The nanobody studied here covers a mostly helical patch on a bacterial HPt domain-containing protein, where hydrophobic side chains lie among glutamates and other polar residues. All the structures and binding changes that follow come from computation on predicted interfaces, and none is measured.

Target sequence: MDFKHLANELGVGEDIFIELVDSWINSTGEDIVTLESVRDASDINKAVDYAHKIKGASFQLGFNEIAEVAKSVEIRARSGSIEGLAAALGELRTKRVEIMEFRKNFPTHA

Starting nanobody, numbered sequentially rather than by an antibody scheme: QVQLVESGGGLVQPGGSLRLSCVDSRSISGGYLMNWYRQAPGKERELVAALAADVLKYYADSVKGRFTISRDNAKNTVYLQMRDLKPEDTAVYYCNLPIRGLPGGDPWGQGTQVTVSS

Structure prediction before any mutation:
């Protein structure tokens, strides 16, 4: 994970990018908790909406692996299935922790 | 070609509120990074807020807790809600859409004047 490169790809300074990463950590954490409440197909729109949010936010910051996990949830939910949701949430939680560790170790001032 | 139009500036007393709008007439701003900058007389242009993917937000320390950025995708509009305005908020405010690879480069708005004066 190279936050300097990703900031450059987004066209912002590293300080701005780091604030966006902090926002992603908070937003994705809340969205994961919401998705954990999804029990069955009666909650399918929740699965679609929140997977879509994680996918869009992750893609914007260049977290492509994370975006692909969320995309797979969104696609299955749009077809009426929450199969694989629990496994995907586990993967999202793990990747979120990895982003948090990169953020924690990233220098913010010269 | 992207066309960004700012509006909502004006003269307001300290403690007052204004809401700035940035309209993208070609509807290309959805999901892209949208920035609000300001430039006061004799100062460098500074980033005050940014919105990415409709949910990821940045605020400069000088405006945190007072300014809120948001988007209405149905109207292709990004808003900057400014509350508890102070004289040091006096500036021309610009919106900007840093889109790589689009014709015309990084699009900028024309700016809207905000004046906070007793």
């Amino acid at each position: 994970m190279d936050f300097k490169h990703l900031a450059n790809e987004l066209g912002v300074g590293e300080d701005i990018f780091i604030e966006l990463v902090d926002s992603w950590i908070n937003s994705t954490g809340e969205d994961i908790v919401t998705l954990e409440s999804v029990r069955d197909a009666s909650d399918i729109n929740k699965a679609v909406d929140y997977a879509h949010k994680i996918k869009g936010a992750s893609f914007q910051l260049g977290f492509n692996e994370i975006a692909e996990v969320a995309k797979s949830v969104e696609i299955r939910a749009r077809s009426g299935s929450i199969e694989g949701l629990a496994a995907a949430l586990g993967e999202l939680r793990t990747k979120r922790v990895e982003i948090m560790e990169f953020r924690k170790n990233f220098p913010t001032h010269a | 070609q992207v066309q960004l139009v700012e509006s909502g500036g004006g003269l307001v007393q300290p403690g007052g509120s204004l809401r700035l709008s940035c309209v993208d007439s070609r509807s290309i701003s959805g999901g892209y990074l949208m920035n609000w900058y300001r430039q006061a007389p004799g100062k460098e242009r500074e980033l005050v807020a940014a919105l990415a993917a409709d949910v990821l937000k940045y605020y400069a320390d000088s405006v945190k807790g007072r300014f809120t950025i948001s988007r209405d995708n149905a109207k292709n509009t990004v808003y900057l809600q400014m509350r508890d305005l102070k004289p040091e908020d006096t500036a021309v405010y610009y919106c900007n859409l840093p889109i790589r690879g689009l014709p015309g480069g990084d699009p900028w708005g024309q700016g809207t004047q905000v004046t906070v004066s007793s």

At the start, the binder's CDR2 loop supplies much of the interface: L56 lies against target S23, W24, A57 and L61, and Y58 against target I16 and E19. Binder K64 in the framework and R100 in CDR3 form salt bridges with target E19 and E9, respectively.

## Candidate 1: A52→L and L102→R

Binder A52, in CDR2, rests against target Q60, while L102, in CDR3, has no lasting contact. Substituting both is predicted to improve binding, and this candidate becomes the running best.

L52 keeps target Q60 and also reaches L10, L20 and L61, whereas R102 finds no steady partner. The larger side chain probably fills hydrophobic space that alanine leaves empty, although neither substitution is tested alone.

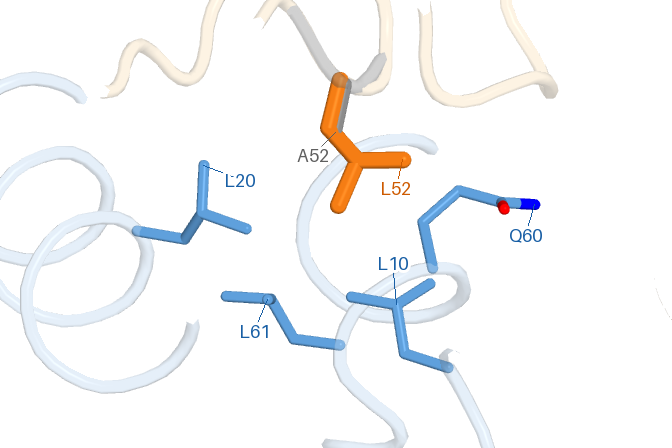
A52→L with target L10, L20, Q60 and L61, showing the old side chain in gray, the new one in orange and target residues in blue. Only one of the repeated predictions is pictured each time, with dashes for its possible hydrogen bonds; the description keeps to bonds found in a majority of the models.

## Candidate 2: L33→M and K57→T

Binder L33, in CDR1, only grazes target V12, and K57, in CDR2, hydrogen-bonds through its backbone to target S23. The calculation favors the pair, and both are carried forward.

M33 now packs against V12, and T57 retains the backbone bond. Flexible methionine may reach this target loop more easily, and β-branched threonine may steady an extended backbone. Either could account for the gain.

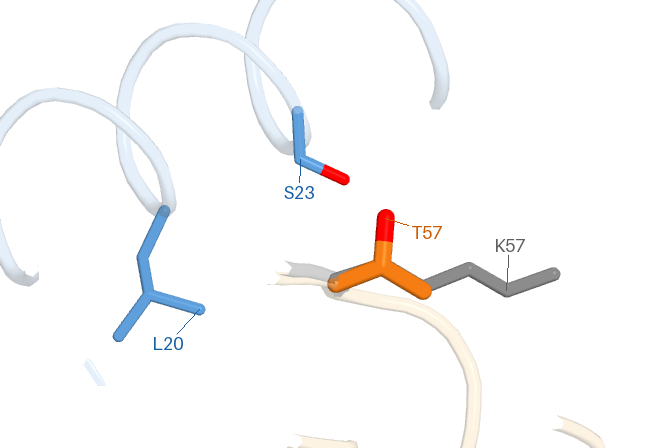
K57→T with target L20 and S23.

## Candidate 3: G104→E and G105→N

Neither of these CDR3 glycines is in steady contact with the target. Predicted binding is improved, so both substitutions join the running best.

The new side chains also lack target partners, but binder R102 now hydrogen-bonds to the backbone of target N8 and lies against G11. Replacing glycines restricts a loop's freedom, which may hold the arginine in a useful position.

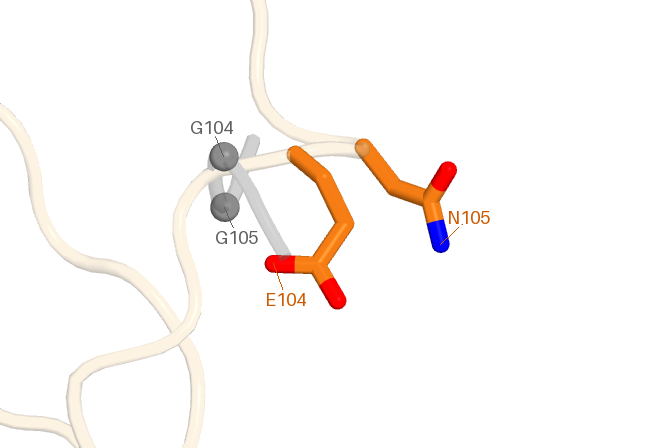
G104→E and G105→N, with no target residue near enough to draw.

## Candidate 4: T57→L and Y59→F

Binder T57 and Y59 make backbone hydrogen bonds to target S23 and E19, respectively. Predicted binding is sharply reduced, and the running best stands.

L57 keeps its bond, but F59 loses contact. Binder D61 comes close to target E19, and binder R102 releases target N8 and G11. Repulsion between the two acids and the loss of the CDR3 contacts may both contribute.

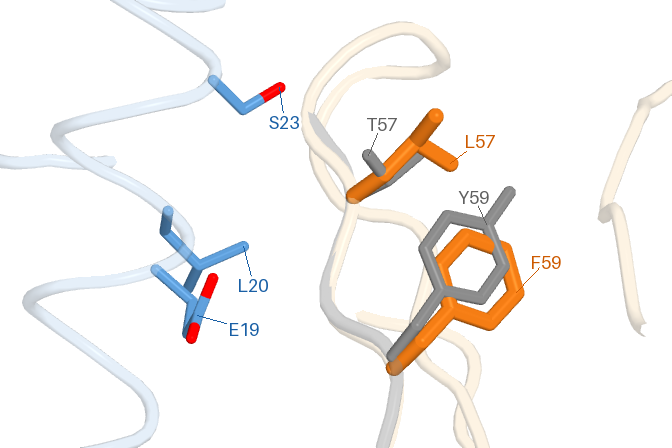
T57→L and Y59→F with target E19, L20 and S23.

## Candidate 5: T57→A and R100→V

In the running best, binder T57 bonds to target S23 and binder R100 leans on target L10. This candidate underperforms badly in silico and is dropped.

A57 merely brushes target L20 and S23, V100 scarcely reaches target E9 and L10, and binder R102 loses its bond to target N8. The smaller residues seem unable to keep their loops seated.

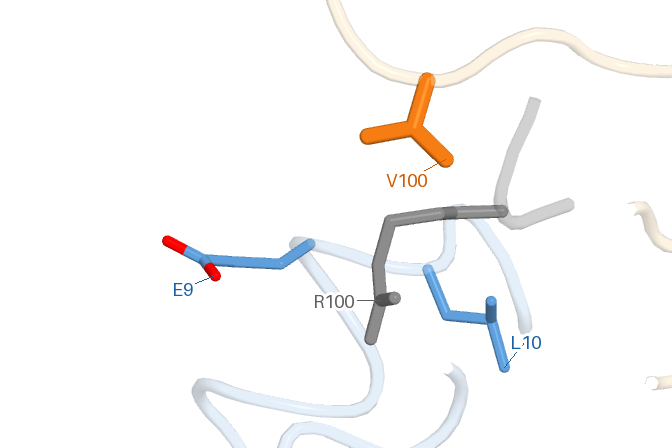
R100→V with target E9 and L10, the old binder laid onto the new pose.

## Candidate 6: M33→F and Y58→K

Binder M33 touches target V12, while Y58 covers target I16 and E19. The calculation strongly disfavors these substitutions.

The binder can no longer be placed reliably, so its new contacts are unknown. Lysine lacks the flat ring that covers I16, and phenylalanine may be too rigid for methionine's space.

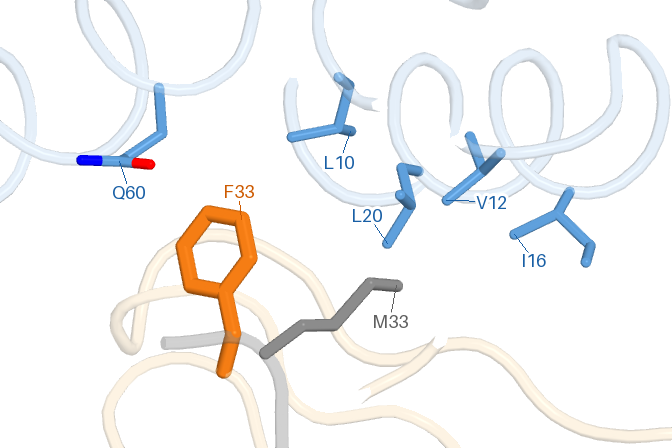
M33→F with target L10, V12, I16, L20 and Q60, the variant laid onto the earlier pose.

## Candidate 7: G31→N and A53→W

Binder G31, in CDR1, skims target Q60, and A53, in CDR2, packs against it. The pair is predicted to weaken binding and is not kept.

N31 still only skims Q60. W53 spreads over target H52, G56, A57 and Q60 and bonds to the backbone of target K53, while binder R100 gains a bond to the Q60 backbone. However, binder R102 loses target N8 and G11. New contacts in one place apparently need not repay losses in another.

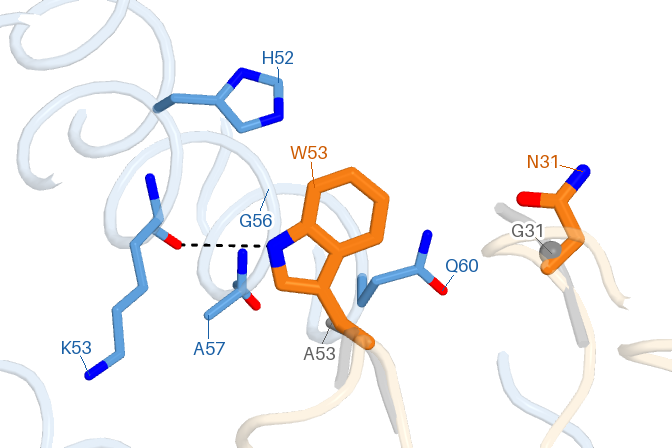
A53→W and G31→N with target H52, K53, G56, A57 and Q60.

## Candidate 8: L56→K and Y58→F

Binder L56 sits among target S23, W24, A57 and L61, and Y58 lies over target I16 and E19. These substitutions are predicted to impair binding severely.

No dependable model of the complex emerges. Phenylalanine preserves the ring, so the likelier cause is lysine, whose charge would be costly to bury in a largely hydrophobic pocket.

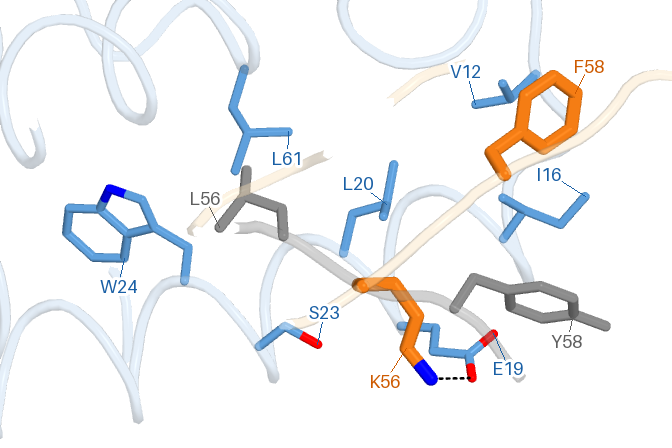
L56→K and Y58→F with target residues including I16, E19, S23, W24 and L61.

## Candidate 9: L56→E and R100→H

Here an acid replaces the binder leucine beside target W24 and L61, and histidine replaces the arginine on target L10. Predicted binding is greatly reduced.

The binder's position is uncertain. A negative charge probably suits the pocket no better than a positive one, though the shorter side chain at binder position 100 may add to the loss.

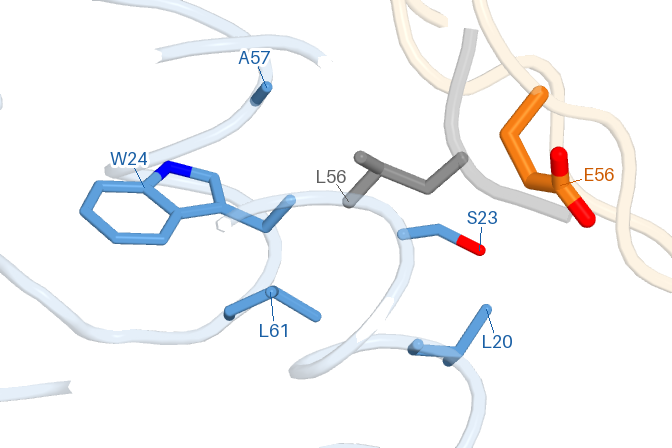
L56→E with target L20, S23, W24, A57 and L61.

## Candidate 10: P98→V and N105→D

Binder P98 and N105 belong to CDR3 and have no persistent target contacts. The candidate is disfavored by the calculation.

V98 and D105 gain no contacts, and binder R102 comes away from target N8 and G11. Removing proline's constraint or adding a charge may alter the loop that presents the arginine.

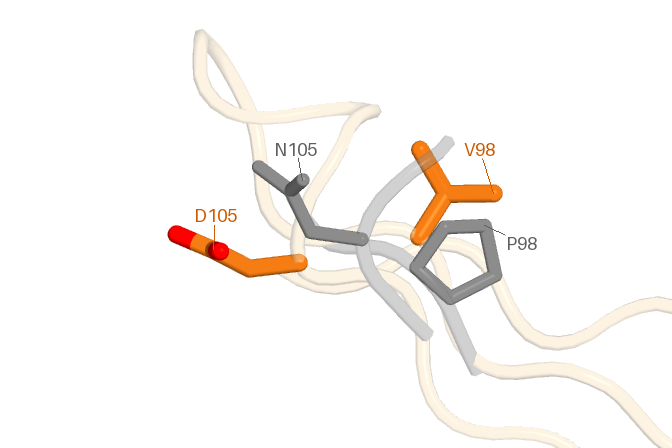
P98→V and N105→D, with no target residue near enough to draw.

## Candidate 11: T57→F and G101→K

Binder T57 bonds to target S23, and G101, in CDR3, lightly touches target L10, G11 and V12. This pair is predicted to weaken binding greatly.

F57 keeps the backbone bond, K101 grazes target E9 and Q60, and binder A53 gains target A57. Binder R100 loses target L10, R102 loses target N8 and G11, and binder D61 approaches the like-charged target E19. Lysine may displace CDR3. The acids also meet in the candidate carrying T57→L, hinting that hydrophobic bulk at 57 disturbs its surroundings.

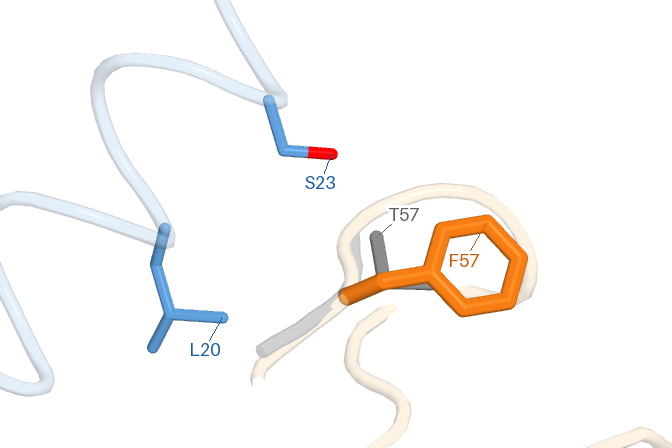
T57→F with target L20 and S23.

## Candidate 12: Y58→K and G101→E

Binder Y58 rests on target I16 and E19, while G101 skirts target L10, G11 and V12. In silico, the candidate underperforms by a wide margin.

The binder docks differently, with K58 bonding to the backbone of target L10 and E101 unfavorably near target E68. Losing the aromatic ring may remove an anchor of the original arrangement, and glutamate may not fit where glycine does.

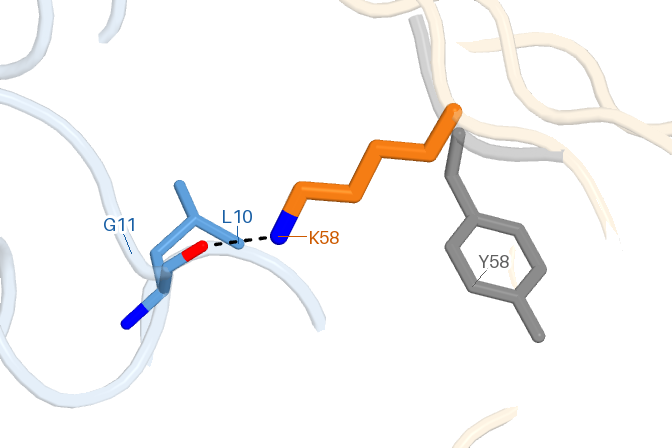
Y58→K with target L10 and G11, the old binder laid onto the new pose.

## Candidate 13: M33→V and V55→W

Binder M33 contacts target V12, and V55, in CDR2, contacts target K53. Predicted binding is much reduced.

V33 touches target L10 and V12, while W55 covers target S27, K53 and A57 and bonds to the K53 backbone. The binder shifts, gaining some packing elsewhere but losing the Y58 contact with target I16, the K64 salt bridge to target E19 and the R102 bond to target N8. Tryptophan's bulk may lever it away from these partners.

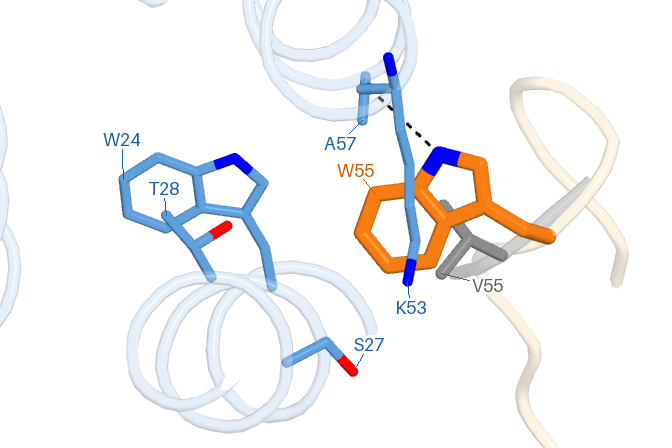
V55→W with target W24, S27, T28, K53 and A57.

## Candidate 14: L56→G and R100→P

Binder L56 occupies the pocket by target W24, and R100 rests on target L10. The pair is heavily disfavored by the calculation.

The model offers no trustworthy placement. Glycine would leave the pocket empty and proline could distort CDR3, so either might be responsible.

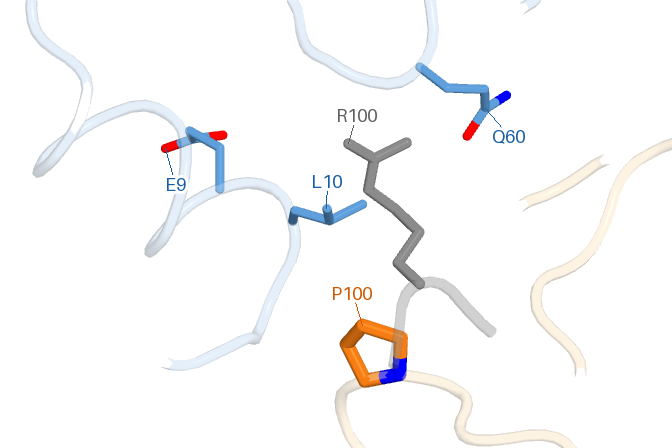
R100→P with target E9, L10 and Q60, the variant laid onto the earlier pose.

## Candidate 15: L56→Q and Y58→V

Binder L56 contacts target S23, W24, A57 and L61, and Y58 contacts target I16 and E19. Replacing them is predicted to impair binding greatly.

The docking is too uncertain to assign contacts. Glutamine is near leucine in size but polar, and valine is hydrophobic but much smaller than tyrosine, which suggests that both chemistry and size need to match.

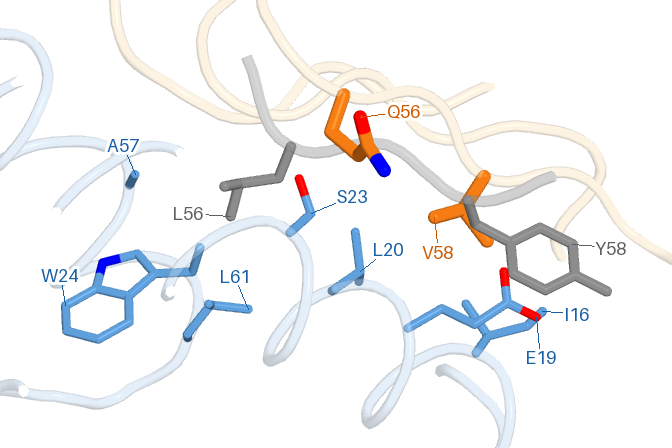
L56→Q and Y58→V with target I16, E19, L20, S23, W24, A57 and L61.

## Candidate 16: G101→I and R102→Q

Binder G101 brushes target L10, G11 and V12, while R102 bonds to the backbones of target N8 and E9 and packs against G11. This candidate falls far below the running best in silico.

Neither new residue holds a contact, and binder R100 loses target L10. Arginine's long, positive side chain suits backbone carbonyls near a helix end, which glutamine may fail to reach. Isoleucine may also keep the loop from approaching.

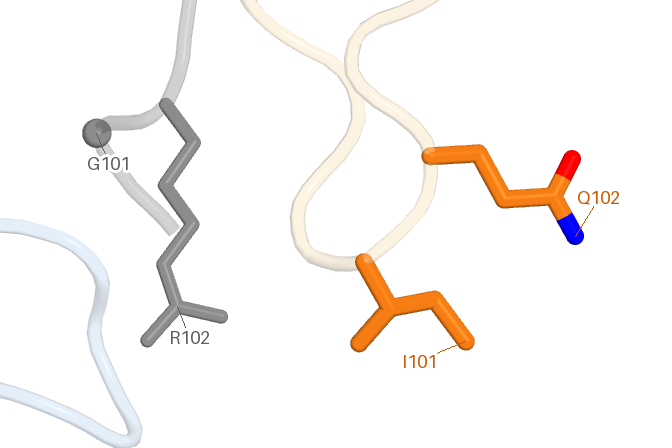
R102→Q and G101→I, the old binder laid onto the new pose, with no target residue near enough to draw.

## Candidate 17: L52→F and L56→I

Binder L52 meets target L10, L20 and Q60, and L56 fills the pocket by target W24. Predicted binding is steeply reduced.

No reliable arrangement is found, although both substitutions are hydrophobic. Shape may be the issue, since phenylalanine is larger than leucine and isoleucine branches closer to the backbone.

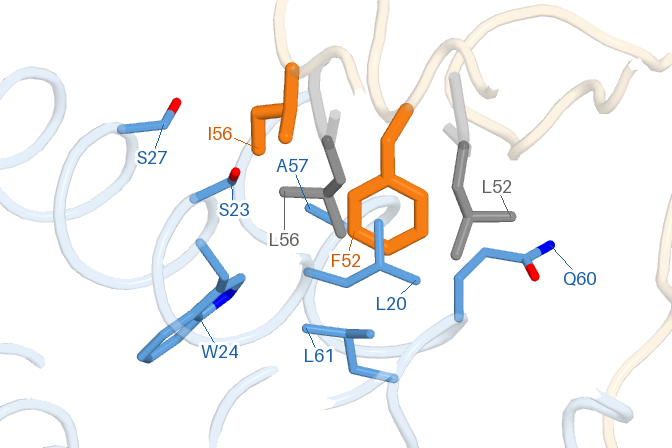
L56→I and L52→F with target L20, S23, W24, S27, A57, Q60 and L61.

## Candidate 18: L52→Y and A53→Y

Binder L52 and A53 both touch target Q60, with L52 also reaching target L10 and L20. The two tyrosines are predicted to weaken binding drastically.

The complex cannot be modelled with confidence. Crowding is a plausible cause, consistent with the earlier candidates that put a ring at either position.

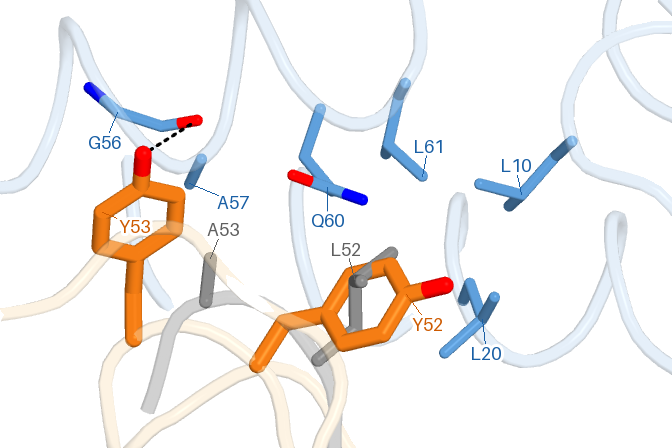
L52→Y and A53→Y with target L10, L20, G56, A57, Q60 and L61.

## Candidate 19: Y58→F and Y59→F

Binder Y58 lies on target I16 and E19, and the Y59 backbone bonds to E19. Removing their hydroxyl groups is predicted to impair binding.

Both phenylalanines preserve those contacts, and only the packing of binder R102 against target G11 disappears. The contacts do not clearly explain this result.

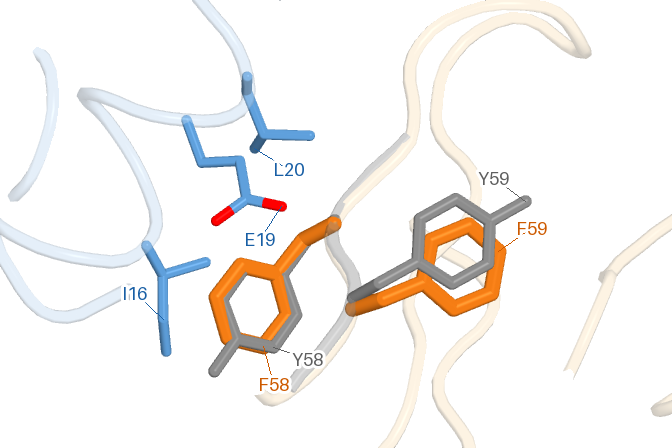
Y58→F and Y59→F with target I16, E19 and L20.

## The resulting design

Candidate 3 is the best overall, carrying L33→M, A52→L, K57→T, L102→R, G104→E and G105→N. Its predicted binding is greatly improved over the start, and its interface is modelled with confidence.

Final sequence: QVQLVESGGGLVQPGGSLRLSCVDSRSISGGYMMNWYRQAPGKERELVAALLADVLTYYADSVKGRFTISRDNAKNTVYLQMRDLKPEDTAVYYCNLPIRGRPENDPWGQGTQVTVSS

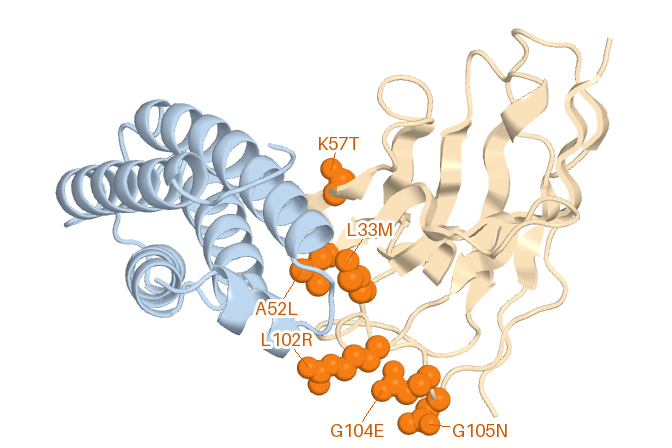
The final complex, with the target in pale blue, the binder in pale orange and side chains that differ from the start as orange spheres.

## What this target wants

The predictions favor a closely fitted CDR2: leucine at binder 52 against target L10, L20 and Q60, leucine at 56 against target S23, W24, A57 and L61, and tyrosine at 58 over target I16 and E19. Binder T57 and Y59 add backbone hydrogen bonds. Around this core, binder M33 meets target V12, framework L47 meets target I16, and framework K64 pairs with target E19.

In CDR3, they favor R100 on target L10, glycine at 101, and R102 reaching the backbone of target N8 and E9, probably with indirect support from binder P98, E104 and N105.

Because substitutions come in pairs, rules for single positions remain inferences. The calculations argue against charged, polar, tiny or differently branched residues at binder 56, aromatic bulk at 52, 53 or 55, large hydrophobic residues at 57, and loss of the ring at 58. They also disfavor extra contacts that come at the expense of R102's hold on the target.